A phenylalanine on a helix stood in the middle of the site, with an arginine one turn along and a proline-containing loop nearby. It belonged to the target, a response regulator transcription factor from the Terrabacteria group, of which this sequence may represent a single domain.

Target sequence: MCAIAASRVLVVEDDGTVRGFLGRALESGGYVPVPVRTGEEALQVLHAQRGIAAALIDGLLPDMHGVRLADAILDSPKGQSVAICFVSGAVHDPKAGAGGVSALGKPVRVAELLTAVDALVQWRRGGGSPPDQRRAALRHLEQEFLVGP

Starting minibinder, 69 residues: MKKLSEEKTKKLKDIRKEIYALAEQGASRKELAKVLKKRLKENGLSKDDTIDFDVENEPSMFLVMLLRD

Backbone model:
């Protein structure tokens, strides 16, 4: 059995203290955090870099709502294999979504974060989900965050 | 080097105890944040120390969320 390369996880969070916590929590689970502040920066990284396995997305970013970033990721060819986990104060209960789309509430515990990310990485290694399934899952979770345009 | 020393851990545990007590007395989030920032300054503790503490000792974002703007 070969050693498994560490999965890279995009951390999209504008607050430096929260972004730092998420990054260090991911490192403790053996992941490589890729921190960014905005949805636009997240998309630039996704386009430019290989091996992004998952994205942790704040529900509200300075340039867009987190659901809009998730839509943009799913619209991207590289993004079809990228797991999505929202980490938001607007989430009341953790959601283990279908199609590699899930949500966690703030404040989040390290163990909860790592359990969610571990499950998403396994979803990805299992071959992912059809795009329609992923979009349906995102729309289902959207009822927790987004109110209209 | 180890991220959070035993000395800093003890200081942050004492600060956390004070924060919990104030919260029990009905202090608002803003009041708790003000006390936390004051105690960090008094003890020579940084924002990074609170991140390390929350990851290593609280395993949540408790202090981190108080420092968030």
């Amino acid at each position: 059995m070969c050693a498994i390369a560490a999965s890279r996880v995009l951390v999209v969070e504008d607050d430096g203290t929260v972004r730092g916590f998420l990054g260090r929590a991911l490192e403790s689970g053996g992941y490589v955090p890729v921190p960014v502040r905005t949805g636009e920066e997240a998309l630039q990284v996704l386009h430019a870099q290989r091996g992004i396995a998952a994205a942790l997305i704040d529900g509200l970013l300075p340039d867009m709502h987190g659901v809009r970033l998730a839509d943009a990721i799913l619209d991207s060819p590289k993004g079809q294999s990228v797991a999505i986990c929202f980490v938001s104060g607007a989430v009341h209960d953790p959601k283990a979504g279908a199609g590699g789309v899930s949500a966690l509430g703030k404040p989040v515990r390290v163990a909860e974060l790592l359990t969610a990310v571990d499950a998403l990485v396994q979803w990805r290694r299992g071959g992912g989900s059809p795009p329609d399934q992923r979009r349906a899952a995102l729309r289902h979770l959207e009822q927790e965050f987004l109110v209209g345009p | 080097m180890k991220k959070l020393s035993e000395e800093k851990t003890k200081k942050l545990k004492d600060i956390r105890k004070e924060i919990y007590a104030l919260a029990e007395q009905g202090a608002s989030r803003k009041e708790l944040a003000k006390v936390l920032k004051k105690r960090l300054k008094e003890n020579g503790l940084s924002k990074d120390d609170t991140i390390d503490f929350d990851v290593e000792n609280e395993p949540s974002m408790f202090l981190v969320m108080l420092l968030r703007d």

Nothing here was measured: the structures were computed, and the effect of each replacement was inferred from those predictions.

In the starting model, binder Ile51, Asp54 and Val55 in helix 3, Met61 in the following loop and Val64 in helix 4 surrounded that phenylalanine, target Phe21. Binder Asp52 formed a salt bridge with target Arg24. Each step was made on the best design so far, the incumbent, and compared with it.

Step 1 combined Val64→Pro in helix 4 with Arg68→Lys in the binder's tail, for a large predicted loss. Val64 had rested against target Thr17, Val18 and Phe21, while Arg68 had formed salt bridges with target Glu13 and Asp58 and lain beside Asp15, Val18 and Lys106. The variant could not be placed reliably on the target, and this step alone could not divide the blame. Neither replacement was kept.

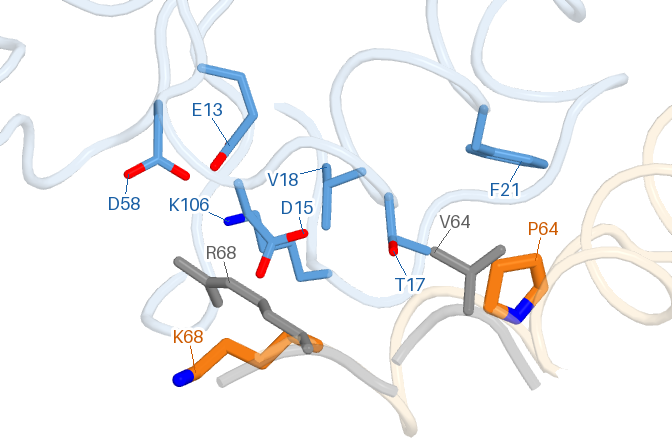
Val64→Pro and Arg68→Lys, with old side chains in gray, new ones in orange and target residues, including Glu13, Val18, Phe21 and Asp58, in blue. Dashes in these pictures mark polar contacts in a single prediction; the text follows the consensus of the predictions, so the two can differ.

Step 2 made Val64→Pro alone, which was expected to hurt badly and was discarded. Where valine had met target Thr17, Val18 and Phe21, there was no longer a trustworthy binding arrangement. Proline lacks the backbone amide hydrogen that a helix uses, so it may have distorted helix 4.

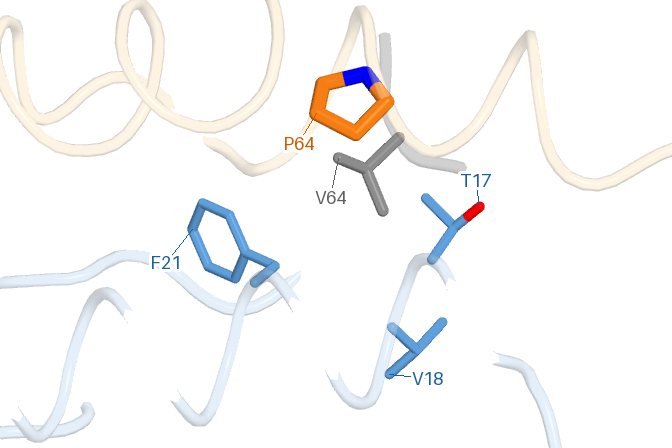
Val64→Pro beside target Thr17, Val18 and Phe21.

In step 3, Asp48→Glu in helix 3 and Pro59→Tyr in the loop after it brought a predicted gain. Asp48 had grazed target Arg24, whereas the glutamate found no lasting partner. Pro59 had shared a backbone hydrogen bond with target Val110, and the tyrosine only brushed Phe21, Arg109 and Val110. Elsewhere, binder Val55 reached target Ala25, binder Met65 met target Pro107, and binder Met61 gained a backbone hydrogen bond with target Val108. Better seating of these neighbors may explain the gain, though neither replacement could be credited alone. Both entered the incumbent.

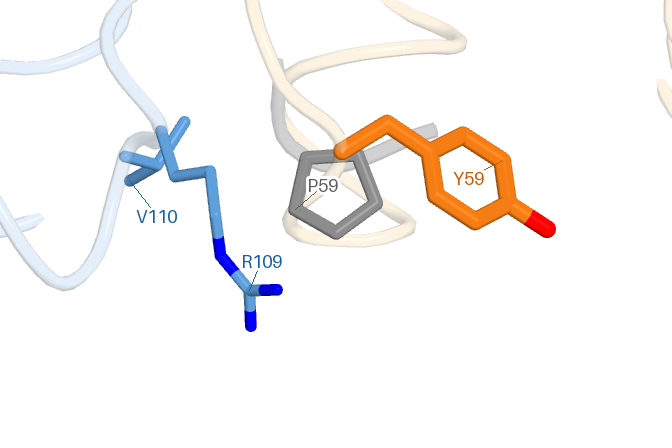
Pro59→Tyr with target Arg109 and Val110.

Step 4, Ile51→Met in helix 3, was expected to hurt, so isoleucine stayed. Both side chains lay across target Thr17, Gly20, Phe21 and Arg24. Hydrogen bonds appeared from binder Lys47 to target Thr17 and between the backbones of binder Tyr59 and target Val110, but binder Val64 lost touch with target Val18. These mixed changes did not clearly explain the loss; flexible methionine may have fitted the target helix less firmly than branched isoleucine.

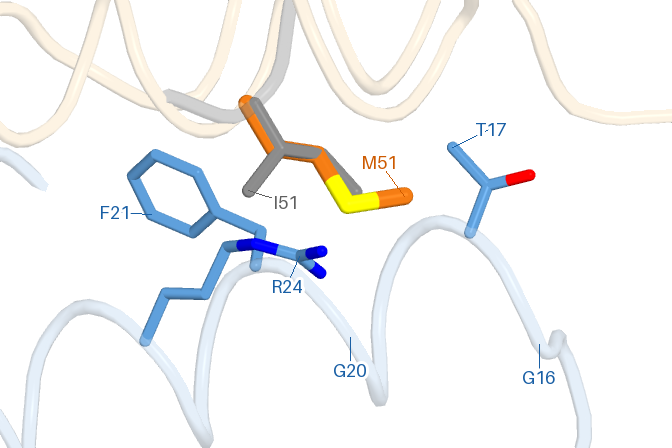
Ile51→Met against target Gly16, Thr17, Gly20, Phe21 and Arg24.

Ser60→Trp, in the binder loop, gave a large predicted loss in step 5 and was dropped. The small serine had nestled against target Pro107 and Arg109, and with tryptophan no dependable complex emerged. There was probably too little room between the two loops for an indole ring.

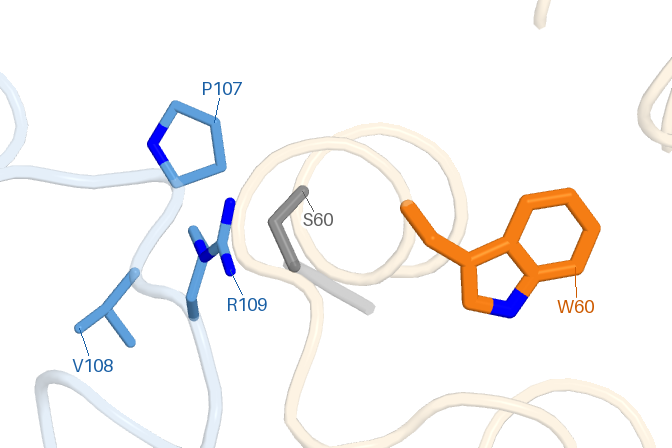
Ser60→Trp, with the variant laid onto the earlier design's pose, near target Pro107, Val108 and Arg109.

Step 6 put Leu67→Arg into helix 4, a replacement expected to hurt greatly, and the incumbent stood. Leucine had only skimmed target Thr17, yet the variant's position on the target became uncertain. So light a contact did not explain the result. Perhaps leucine supported the binder's own fold in a way that a charged side chain could not.

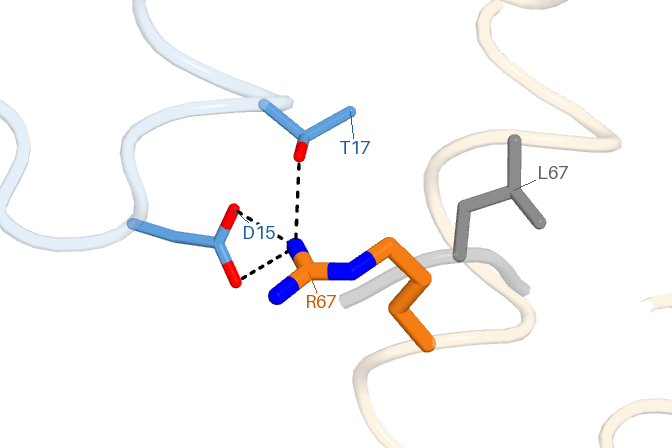
Leu67→Arg near target Asp15 and Thr17.

Step 7 returned to Val64→Pro, now alongside Glu48 and Tyr59, and the predicted loss was again large. Valine's contacts with target Thr17, Val18 and Phe21 gave way to an unreliable model, as they had on the starting design. Proline appeared to suit helix 4 in neither background and was rejected.

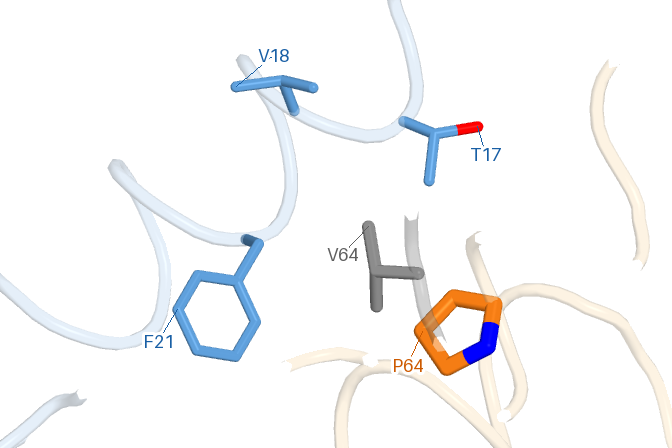
Val64→Pro facing target Thr17, Val18 and Phe21.

With Val64→Ile, step 8 produced a predicted loss, and valine remained. Isoleucine touched target Thr17, Val18 and Phe21 just as valine had, so the contacts offered no explanation. The space may already have been filled, leaving the extra carbon to crowd it.

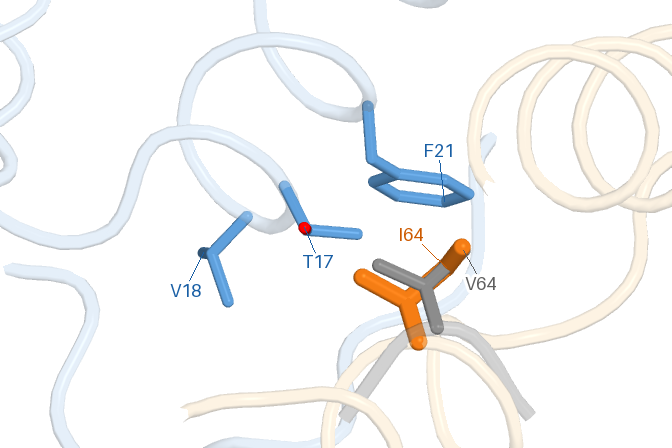
Val64→Ile among target Thr17, Val18 and Phe21.

Step 9 made Glu56→Ser in helix 3, which was expected to hurt severely and was not retained. Glutamate had formed a salt bridge with target Arg24, and the serine variant had no convincing placement. A short, neutral side chain could not supply that charge pairing, which suggested that the bridge helped to anchor the helix.

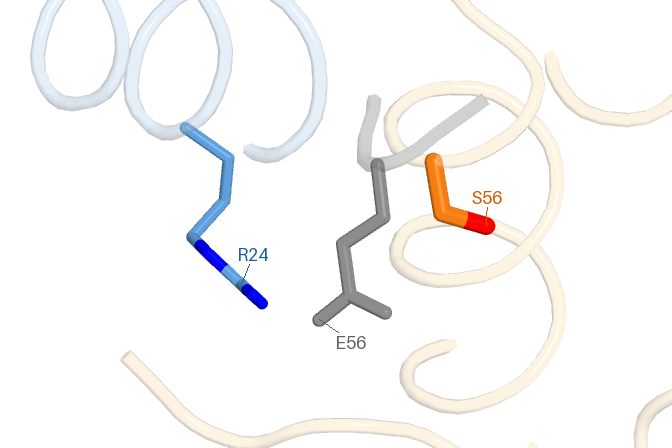
Glu56→Ser opposite target Arg24.

Step 10 tried Arg68→Lys by itself, and it was expected to help. In the incumbent, this tail arginine no longer made its original salt bridges and simply leaned on target Asp15 and Val18. Lysine kept those contacts and came near the like charge of target Lys106, so the contacts did not account for the gain. Its slimmer tip may have been easier to accommodate. Lys68 was carried forward.

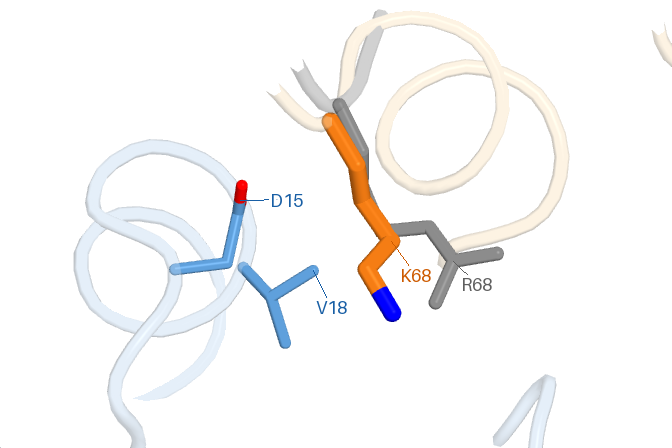
Arg68→Lys alongside target Asp15 and Val18.

In step 11, Glu58→Asn in the binder loop left the prediction about level, and the incumbent was retained. A backbone hydrogen bond to target Arg109 gave way to glancing contacts with Arg109 and Val110. Neither that bond nor the negative charge seemed to matter much.

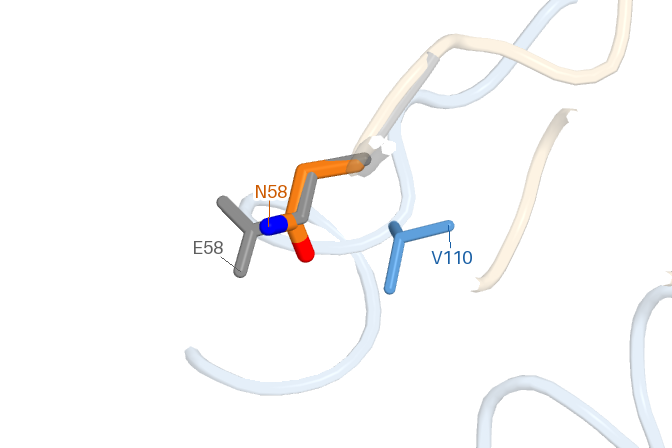
Binder Glu58→Asn near target Val110.

Step 12 paired Lys3→Glu, near the binder's amino terminus, with Val64→Ala, at a large predicted loss. Lys3 had lain against target Arg24 despite their like charges, but glutamate made no stable contact. Alanine still reached target Thr17 and Phe21 but not Val18. Binder Lys47, Asp54 and Glu58 also lost their respective contacts with target Thr17, Phe21 and Arg109. An underfilled space at position 64 was a plausible cause, although the replacements were not separated. Both were dropped.

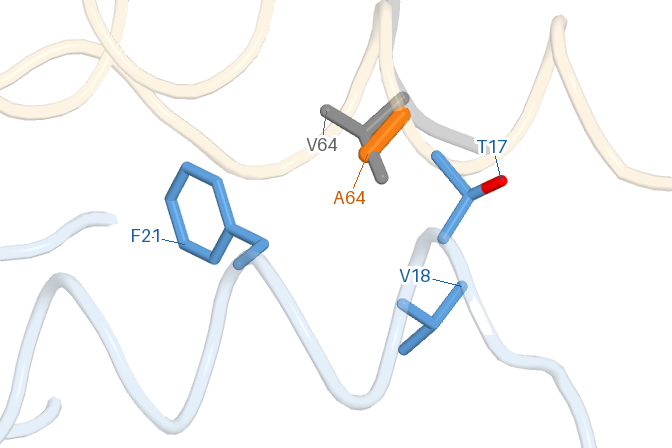
Val64→Ala with target Thr17, Val18 and Phe21.

Asp54→Glu in helix 3 yielded a predicted gain in step 13 and joined the incumbent. Both acids touched target Phe21, and binder Glu58 lost its backbone hydrogen bond to target Arg109, so no new contact explained the result. Glutamate's extra methylene may have sat better against the ring, and it generally favors helices more than aspartate does.

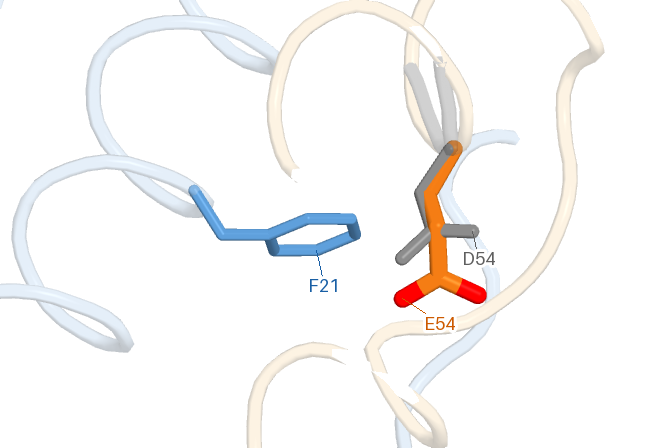
Asp54→Glu next to target Phe21.

Step 14 changed both ends of the binder with Lys3→His and Lys68→Asp, which together were expected to make little difference. Histidine left the vicinity of target Arg24 without finding a steady partner. Aspartate gave up lysine's packing against target Asp15 and Val18 and traded a like-charge approach to Lys106 for one to Asp15. Binder Lys47 also parted from target Thr17. The effects may have been small or may have cancelled, and neither replacement was adopted.

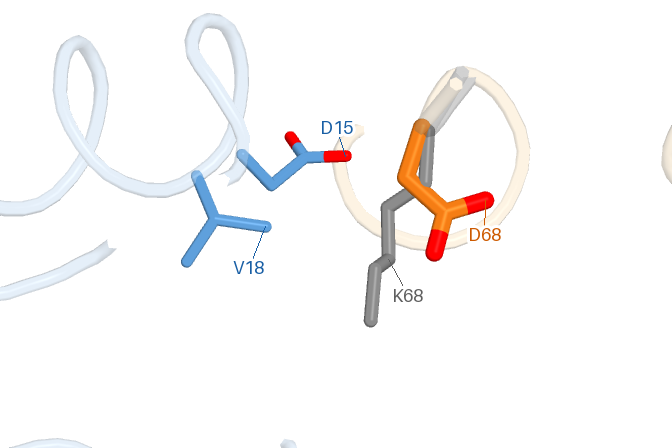
Lys68→Asp by target Asp15 and Val18.

For step 15, Ile51→Phe in helix 3 came with Leu67→Lys in helix 4, and the pair was expected to hurt badly. Isoleucine had covered target Thr17, Gly20, Phe21 and Arg24, and leucine had just reached Thr17, but the variant could not be positioned with any certainty and was set aside. Either ring bulk or the new charge could have been responsible, since both positions had already been sensitive to change.

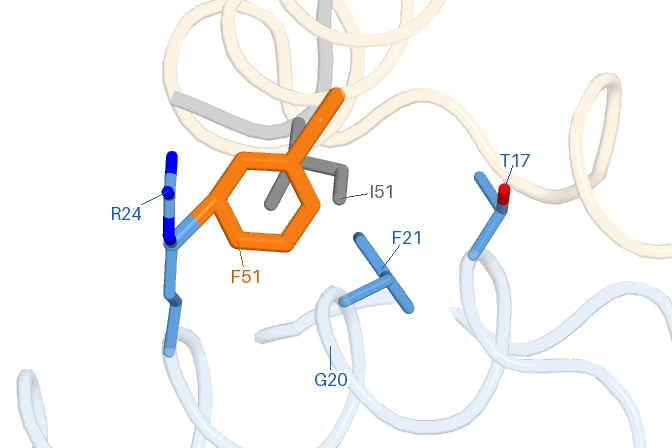
Ile51→Phe over target Thr17, Gly20, Phe21 and Arg24.

Step 16, Ser60→Val, led to a large predicted loss, leaving serine in place. Valine added target Val108 to serine's contacts with Pro107 and Arg109, and binder Glu58 regained its hydrogen bond to target Arg109. However, binder Lys47 and Val55 came away from target Thr17 and Ala25, respectively. Taken with the tryptophan result, this suggested that added bulk here disturbed the seating of the binder, even when it made more local contact.

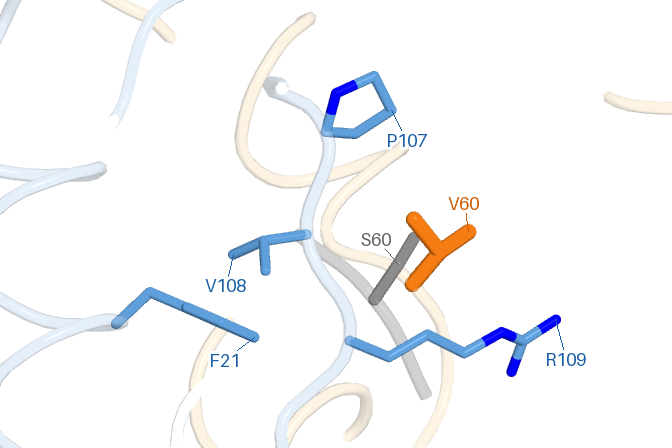
Ser60→Val amid target Phe21, Pro107, Val108 and Arg109.

In step 17, the loop replacement Met61→Gln was expected to hurt greatly and was rejected. Methionine had reached between the target's helix (Val18, Phe21, Leu22) and the neighboring stretch (Lys106, Pro107, Val108). Glutamine preserved the backbone hydrogen bond with Val108 and added one from its side chain, but lost Val18, Leu22 and Lys106. A polar amide was probably a poor substitute in this largely hydrophobic pocket.

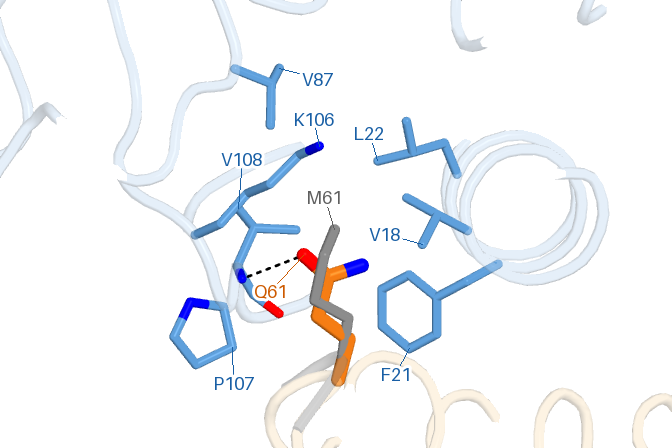
Met61→Gln with target residues including Val18, Phe21, Leu22, Pro107 and Val108.

Step 18 joined Glu58→Asp to Met61→Thr in the same loop, for a predicted loss, and neither was kept. Aspartate exchanged a faint contact with target Val110 for a hydrogen bond to the backbone of Ala111. Threonine bonded to the backbone of target Val108 as glutamine had, but packed against only Phe21 and Val108. Poorer filling of the pocket was the likely cost, though threonine was not tested alone.

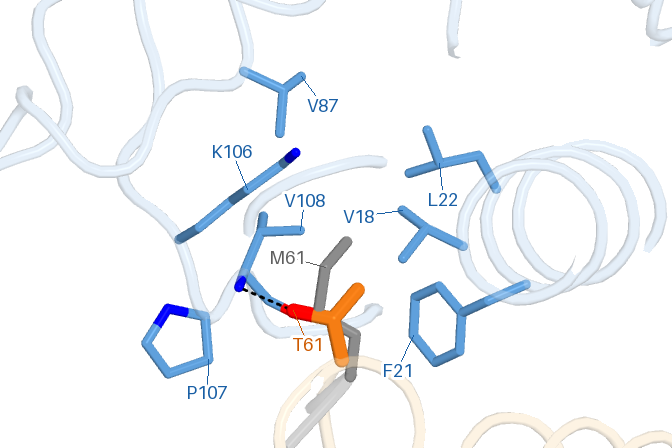
Met61→Thr with target residues including Val18, Phe21, Leu22, Val87 and Val108.

The best design overall was the incumbent from step 13. It carried Asp48→Glu, Asp54→Glu, Pro59→Tyr and Arg68→Lys, with a confidently modelled interface and a large predicted gain over the start.

Final sequence: MKKLSEEKTKKLKDIRKEIYALAEQGASRKELAKVLKKRLKENGLSKEDTIDFEVENEYSMFLVMLLKD

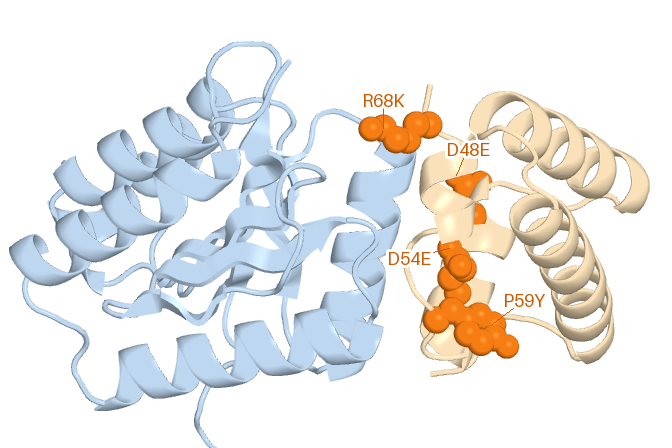
The whole final complex, with the target in pale blue, the binder in pale orange and side chains that differ from the start as orange spheres.

The predictions favored a closely fitted hydrophobic surface around target Phe21, built from binder Ile51, Val55, Met61 and Val64. Position 51 did best with isoleucine, position 61 with a long nonpolar side chain reaching toward target Leu22, and position 64 with valine in preference to the larger isoleucine and probably the smaller alanine. Around this center, the favored design paired binder Asp52 and Glu56 with target Arg24, and set a small serine at position 60, between the backbone hydrogen bonds from binder Tyr59 and Met61 to target Val110 and Val108. Glutamate was preferred to aspartate at position 54, and lysine to arginine at 68. The predictions argued against proline at 64, bulk at 60, polar residues at 61, positive charge in place of Leu67 and loss of the acid at 56.